The starting design is a minibinder of 67 residues, with two helices lying against a bacterial EthD domain-containing protein.

Target sequence: MIKVLLFVKRKDGLSREEFRARYESGHVPLAIAELEHLRRYARNFVRPVKGLPEPGFDVVTEFWFEDWEAWKATSAYALGETGRTLAEDEAVFMDRASMRFVVVDEHVSDVDAVRASASAGSA

Starting design: SVEFIEQHLKILKKNLKWIKKQIKKAKGDPKKRKKLKRRKKLTKALIKKTEKRLKKAKKEEKRKKKQ

The predicted pose of the binder on its target:
Amino acid sequence: MIKVLLFVKRKDGLSREEFRARYESGHVPLAIAELEHLRRYARNFVRPVKGLPEPGFDVVTEFWFEDWEAWKATSAYALGETGRTLAEDEAVFMDRASMRFVVVDEHVSDVDAVRASASAGSA
Amino acid sequence: SVEFIEQHLKILKKNLKWIKKQIKKAKGDPKKRKKLKRRKKLTKALIKKTEKRLKKAKKEEKRKKKQ
């Protein structure tokens, strides 16, 4: 699996609630219909927390693709005429200039397995 | 909101028109036509769902104004 993260701010004048609602009800089904190689799709909307600094984005979106070829095909799709519809929809509710895409190497720990090994090793 | 749903519906309908044109341009390429027809079907379904959402949102907006 190839995992990609998108960091983006909401368009000026929108509340976080309006941004989330528009993303989920409109953009999500459109993106799924348009991005044939998308295997998994998640949105992580920023929740303000007292004492935490402003992060500079309103959502971190996660995309999963089967392999590098699927990601390359998706990138080519987004850059061409075929990407016009998604870009137009994004412009309605996103600050597109703030968009940052990153391809990541995801490392996941099995917390319960690690804890179990530590207990067994001490015996 | 009603405004956001109307904007989305316009985008979907524009996309459907574009997909139909691409299907015509892909004459003689069965694999490309099959993929485009799948996108067309999904886009039509999204338009129908979005039109239902718009109708519901307009009713709710009208009810709130009467209250």
């Amino acid at each position: 699996m190839i995992k990609v993260l998108l960091f983006v701010k909401r368009k000026d004048g929108l509340s976080r609630e309006e941004f989330r609602a528009r993303y989920e009800s409109g953009h999500v089904p459109l993106a799924i219909a348009e991005l044939e190689h998308l295997r998994r799709y998640a949105r992580n909307f920023v929740r303000p927390v007292k004492g935490l600094p402003e992060p500079g984005f309103d959502v971190v979106t996660e995309f999963w693709f089967e392999d590098w070829e699927a990601w390359k095909a998706t990138s080519a799709y987004a850059l061409g005429e075929t990407g016009r519809t998604l870009a137009e929809d994004e412009a309605v509710f996103m600050d597109r200039a703030s968009m940052r895409f990153v391809v990541v190497d995801e490392h996941v720990s099995d917390v319960d397995a690690v804890r179990a090994s530590a207990s067994a090793g001490s015996a | 909101s009603v405004e956001f749903i109307e904007q989305h519906l316009k985008i979907l309908k524009k996309n459907l028109k574009w997909i139909k044109k691409q299907i015509k341009k892909a004459k003689g390429d069965p694999k490309k036509r099959k993929k485009l027809k799948r996108r067309k079907k999904l886009t039509k379904a999204l338009i129908k769902k979005t039109e239902k959402r718009l109708k519901k949102a307009k009713k709710e907006e009208k009810r709130k104004k009467k209250q």

On the binder's first helix, F4 rests against target L14, R22 and V92, while H8 and I11 meet target D89. Farther along, binder K14, N15 and W18 face an acidic, polar surface that includes target E34, E81, T85 and E88. On the second helix, K35, R38 and R39 form salt bridges with target E36 or E34, and binder L42, L46 and R53 lie against target A33, P29 and S25, respectively.

All structures and changes in binding described here are computed, not measured. Each variant is compared with the template, the best design so far.

## Position 11

Would I to V at position 11 tighten or loosen the grip on the target? Loosen it, the prediction says.

Binder I11 packs against target D89. Valine is also branched and hydrophobic but is a carbon shorter, so it may fill this space less well. The variant has no reliably predicted pose to confirm that, and the template keeps I11.

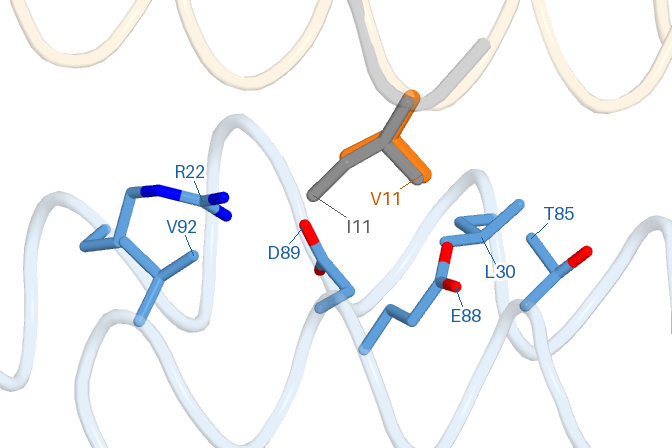
I to V at binder position 11, near target T85, E88, D89 and V92, with the old side chain gray, the new one orange and target residues blue. These views use one predicted model apiece and draw its polar contacts as dashes; the description keeps to bonds found in a majority of the models.

## Position 14

Judge the variant with K to I at position 14: does predicted binding drop? Yes, it drops sharply.

Binder K14 forms a salt bridge with target E88, although it also lies near the positive target R84. Isoleucine cannot pair with E88, and the variant cannot be placed on the target with confidence. A hydrophobic side chain probably suits this charged patch poorly. K14 stays.

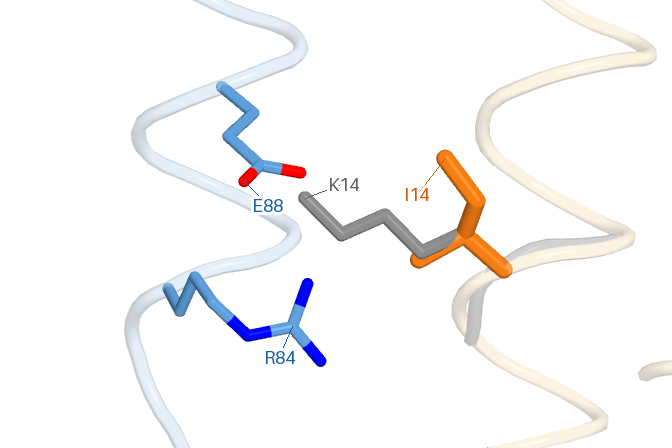
K to I at binder position 14, laid onto the template's pose beside target R84 and E88.

## Position 53

Is predicted binding enhanced by R to Q at position 53? No, it is essentially unaltered.

Binder R53 lies against target S25 and hydrogen bonds to it, whereas the shorter glutamine makes no lasting contact. Elsewhere, binder I11 gains packing against target E88. The S25 contact appears dispensable, but with no advantage to the mutation, R53 remains.

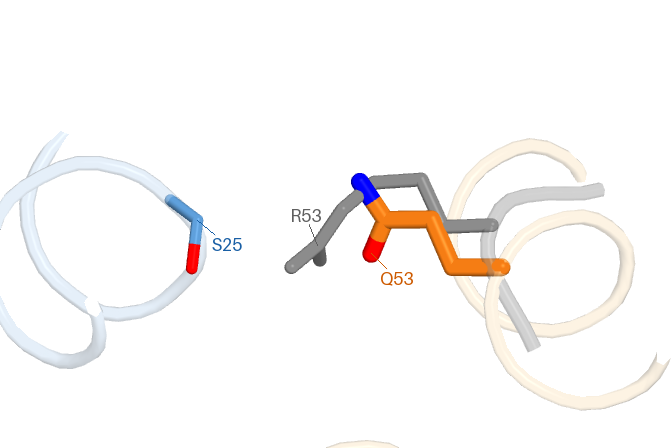
R to Q at binder position 53, beside target S25.

## Positions 11 and 39

Do I to E at position 11 and R to N at position 39 together help or hurt? They hurt predicted binding badly.

No dependable pose emerges. Glutamate would put a negative charge where binder I11 meets the negative target D89, and neutral asparagine cannot keep the salt bridge from binder R39 to target E34. Either or both could be responsible, and neither is kept.

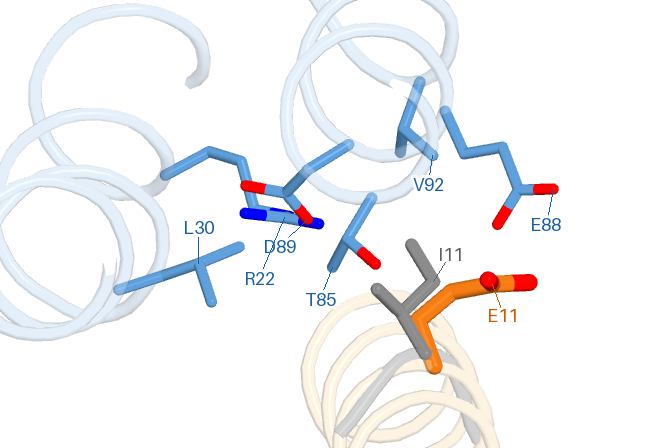
I to E at binder position 11, laid onto the template's pose near target E88 and D89.

## Position 18

Would W to R at position 18 tighten or loosen the modelled grip? Tighten it.

Binder W18 packs against target E81 and T82 and hydrogen bonds to E81. Arginine takes different partners, forming a hydrogen bond with target T85 and a salt bridge with target E88. It also lies against target R84, but the new bonds apparently outweigh the repulsion between like charges. Although binder R53 loses its packing against target S25, R18 enters the template.

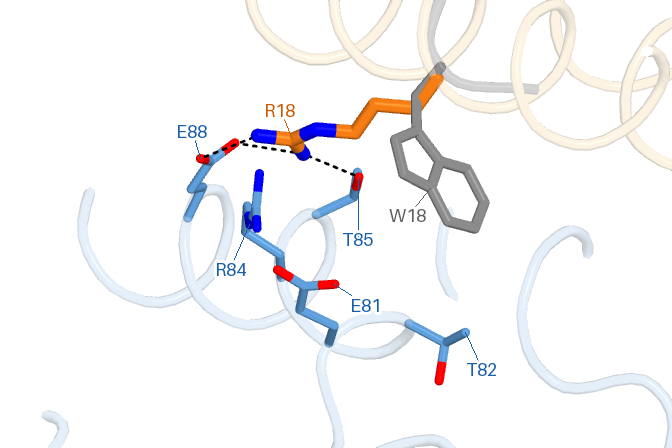
W to R at binder position 18, among target E81, T82, R84, T85 and E88.

## Position 15

Judge N to H at position 15: does predicted binding drop? No, it climbs.

Histidine preserves the hydrogen bonds that binder N15 makes to target E34 and T85, and it packs against both, where asparagine packs only against T85. The ring seems to fill the site better without sacrificing polar bonding. Binder R39 also trades its salt bridge with target E34 for a hydrogen bond to that residue's backbone and contact with target Y77. H15 is carried forward.

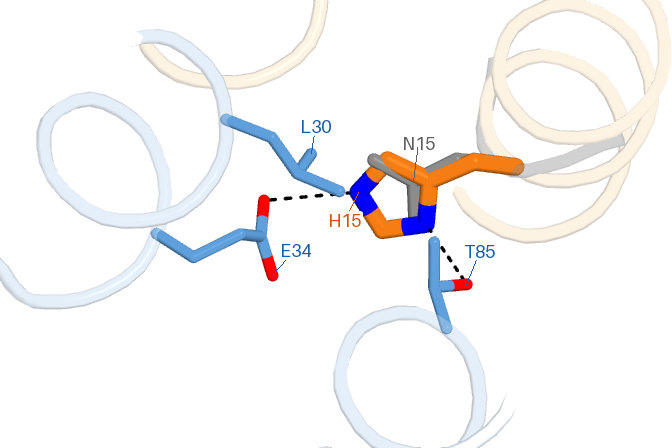
N to H at binder position 15, with target L30, E34 and T85.

## Position 14 again

Is binding enhanced by K to R at position 14? No, it is predicted to be about the same.

Both side chains form a salt bridge with target E88. Set beside the isoleucine result, this suggests that positive charge matters more here than the group carrying it. The template keeps K14.

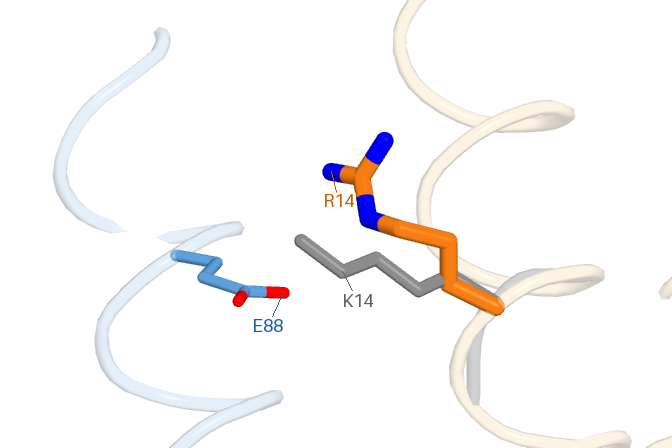
K to R at binder position 14, beside target E88.

## Positions 4 and 39

Does pairing F to L at position 4 with R to K at position 39 help or hurt? It helps predicted binding.

The smaller binder L4 still rests against target L14 and R22 but no longer reaches V92. Binder K39 retains arginine's hydrogen bonds to target Y77 and the E34 backbone, while its packing shifts from Y77 to E34. These exchanges do not reveal which mutation brings the gain. Both join the template.

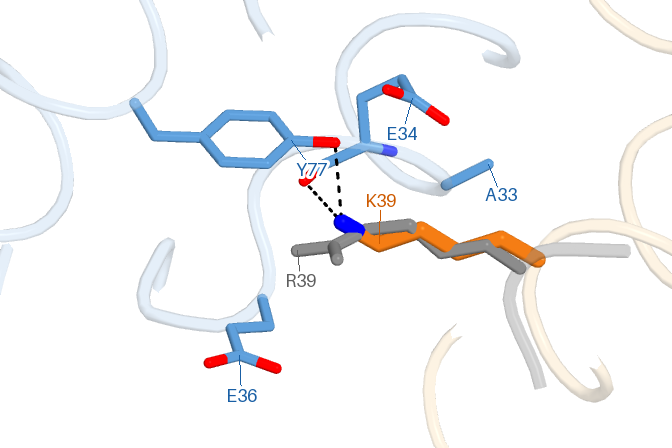
R to K at binder position 39, with target A33, E34, E36 and Y77.

## Positions 12 and 42

Would L to A at position 12, with L to F at position 42, tighten or loosen the grip? Loosen it greatly, by prediction.

Binder L12 only grazes target L30, and alanine makes no steady contact. Binder F42 keeps leucine's contact with target A33 and adds P29. Elsewhere, binder L4 gains a backbone hydrogen bond to target R22, but binder H8, K39 and R53 lose hydrogen bonds to target R22, E34 and S25, respectively.

The bulky ring may shift the helices, or alanine may weaken their support. Neither mutation is kept.

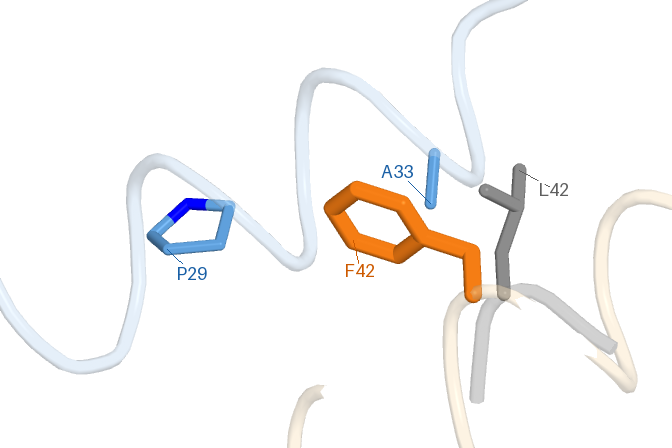
L to F at binder position 42, beside target P29 and A33.

## Positions 42 and 49

Judge L to M at position 42 with K to D at position 49: does predicted binding drop? No, it holds steady.

Flexible methionine sits against target A33 as leucine does. Binder position 49 has no lasting contact with the target in either form, which may be why reversing its charge is tolerated. The template is unchanged.

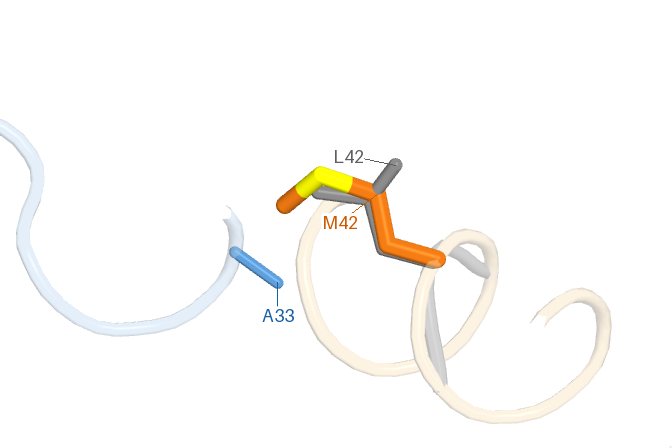
L to M at binder position 42, beside target A33.

## Position 35

Is computed binding enhanced by K to R at position 35? No, it is essentially unaltered.

Binder K35 forms a salt bridge with target E36, which arginine merely brushes. Binder K39, however, gains packing and a salt bridge with that same glutamate, plausibly making up the loss. K35 stays.

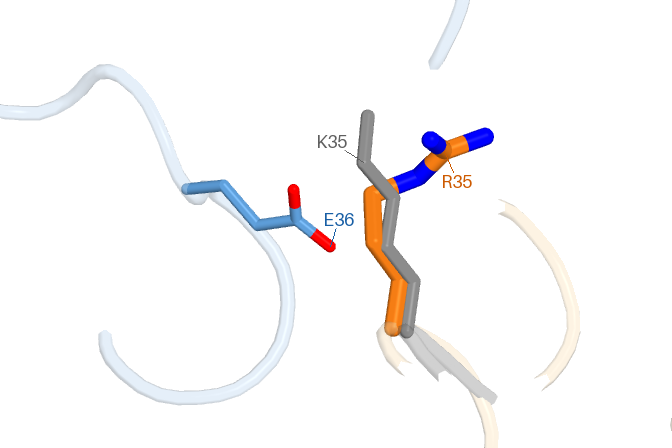
K to R at binder position 35, beside target E36.

## Positions 1 and 14

Do S to M at position 1 and K to R at position 14 help or hurt? Together they help, according to the prediction.

Binder S1 hardly reaches target E18, whereas the longer, hydrophobic methionine lies against target A21 and R22. Binder R14 forms a salt bridge with target E88, which K14 only skims in this template. Binder L4 also gains packing against target E18 and a backbone hydrogen bond to target R22.

The earlier neutral result for R14 points toward methionine, but it comes from a different template, so the credit remains uncertain. Both mutations are carried forward.

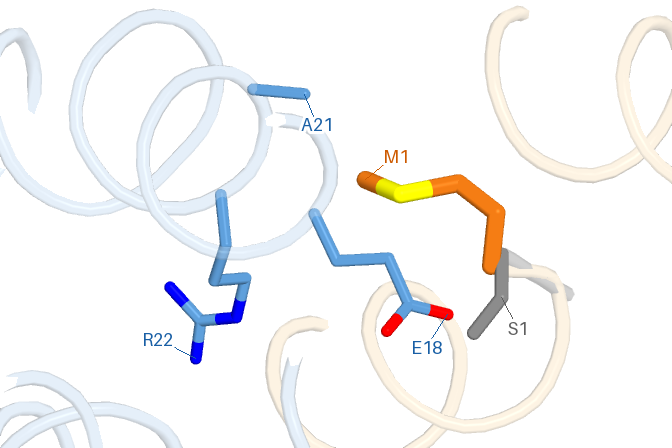
S to M at binder position 1, with target E18, A21 and R22.

## Position 35 again

On this template, would K to R at position 35 tighten or loosen the predicted grip? Neither, likely.

The same exchange occurs: binder position 35 gives up its salt bridge to target E36, and binder K39 takes it over. The mutations on the first helix seem to have little bearing on this site. The template retains K35.

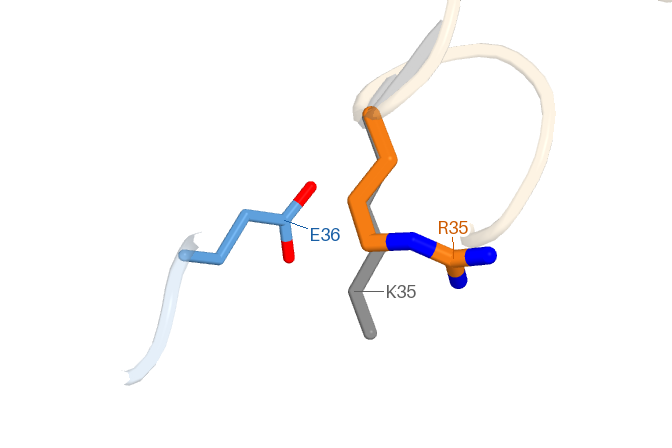
K to R at binder position 35, shown with target E36.

## Positions 17 and 35

Judge K to Q at position 17 with K to R at position 35: does binding drop? No, it is expected to hold steady.

Neither lysine nor glutamine at binder position 17 engages the target consistently. Binder K39 again pairs with target E36 as position 35 lets go, and binder M1 adds contact with target E18 without evident benefit. Neither mutation is adopted.

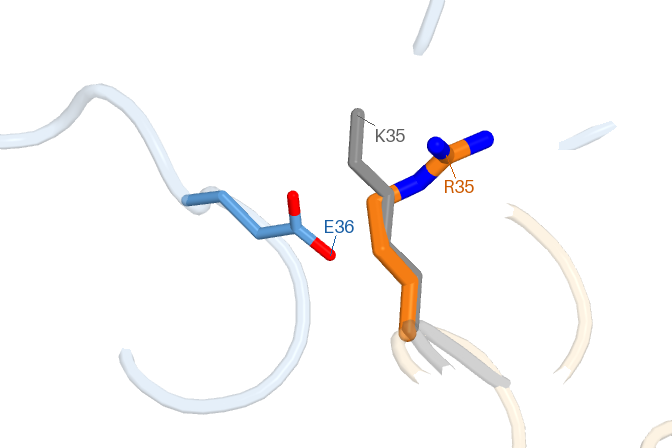
K to R at binder position 35, near target E36.

## Positions 35 and 46

Is predicted binding enhanced by K to Q at position 35 with L to A at position 46? No, it is greatly diminished.

Glutamine loses the salt bridge to target E36, and this time binder K39 does not replace it. Alanine loses the packing of binder L46 against target P29 and L30. Uncovering that hydrophobic patch is a plausible cost, but it cannot be separated from the lost charge pair. K35 and L46 remain.

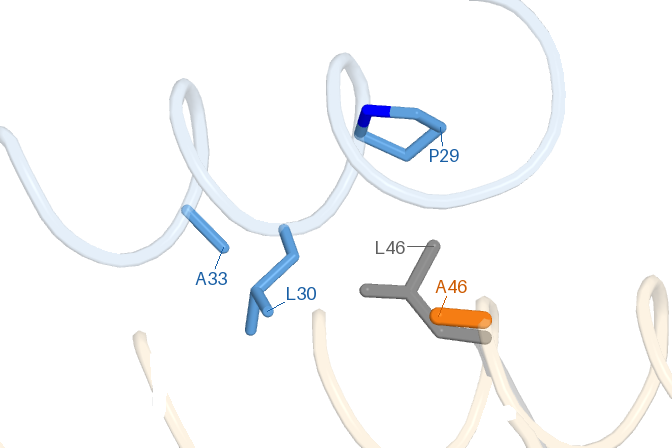
L to A at binder position 46, with target P29, L30 and A33.

## Positions 4 and 18

Do L to F at position 4 and R to Q at position 18 help or hurt? They hurt modelled binding severely.

Binder F4 regains target V92 but gives up leucine's contact with target E18 and its backbone hydrogen bond to target R22. Binder Q18 only grazes target T85, losing arginine's hydrogen bond there and its salt bridge to target E88. Binder M1 also loses packing against target R22, binder H8 its hydrogen bond to that residue, and binder Q7 its contact with target V92.

The earlier gain from R18 suggests that its removal matters, though phenylalanine may contribute. The template stands.

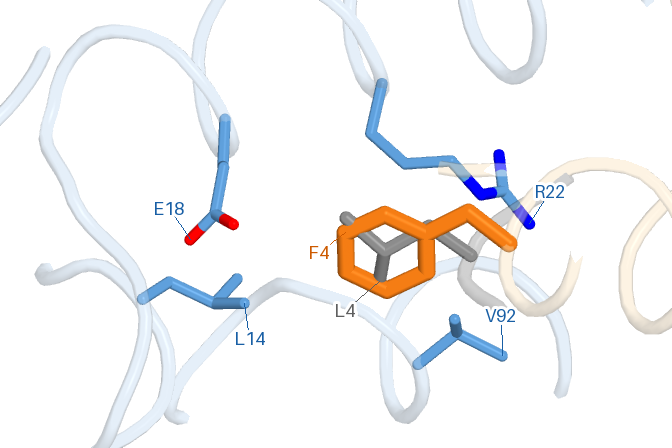
L to F at binder position 4, among target L14, E18, R22 and V92.

## What the target wants

The best design combines S to M at position 1, F to L at 4, K to R at 14, N to H at 15, W to R at 18 and R to K at 39. It is predicted to bind far better than the start, with a confidently modelled interface.

Final design: MVELIEQHLKILKRHLKRIKKQIKKAKGDPKKRKKLKRKKKLTKALIKKTEKRLKKAKKEEKRKKKQ

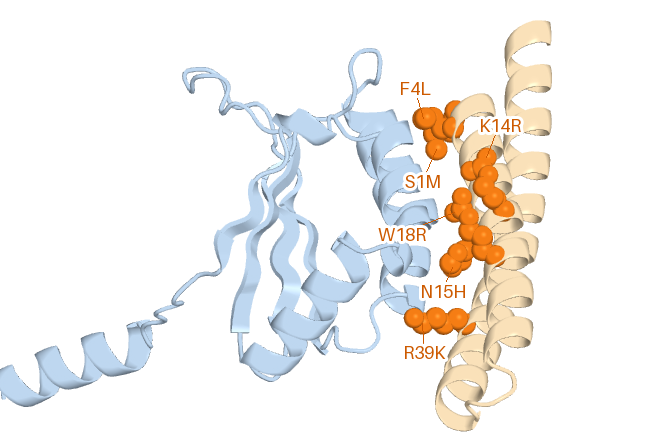
The whole final complex, with the target pale blue, the binder pale orange and side chains that differ from the start as orange spheres.

The predictions favor positive side chains facing the target's acidic residues: arginine at binder position 18 and lysine or arginine at 14 for target E88, and lysine or arginine at binder positions 35 and 39 near target E36 and E34. Histidine at binder position 15 combines hydrogen bonding with packing against target E34 and T85. R18 and H15 are the gains shown by single mutations. Binder H8 links target R22, G26 and D89, though its importance is untested.

Hydrophobic side chains of moderate size are favored alongside these: binder M1 and L4 around target R22, binder I11 against target D89, leucine or methionine at binder position 42 over target A33, and binder L46 over target P29 and L30. Binder positions 17, 49 and 53 appear more tolerant.

The predictions argue against shortening binder I11 or putting isoleucine at position 14. With less certainty, because the mutations come in pairs, they also disfavor an acid at binder position 11, neutral replacements at 18, 35 or 39, alanine at 12 or 46, and phenylalanine at 4 or 42.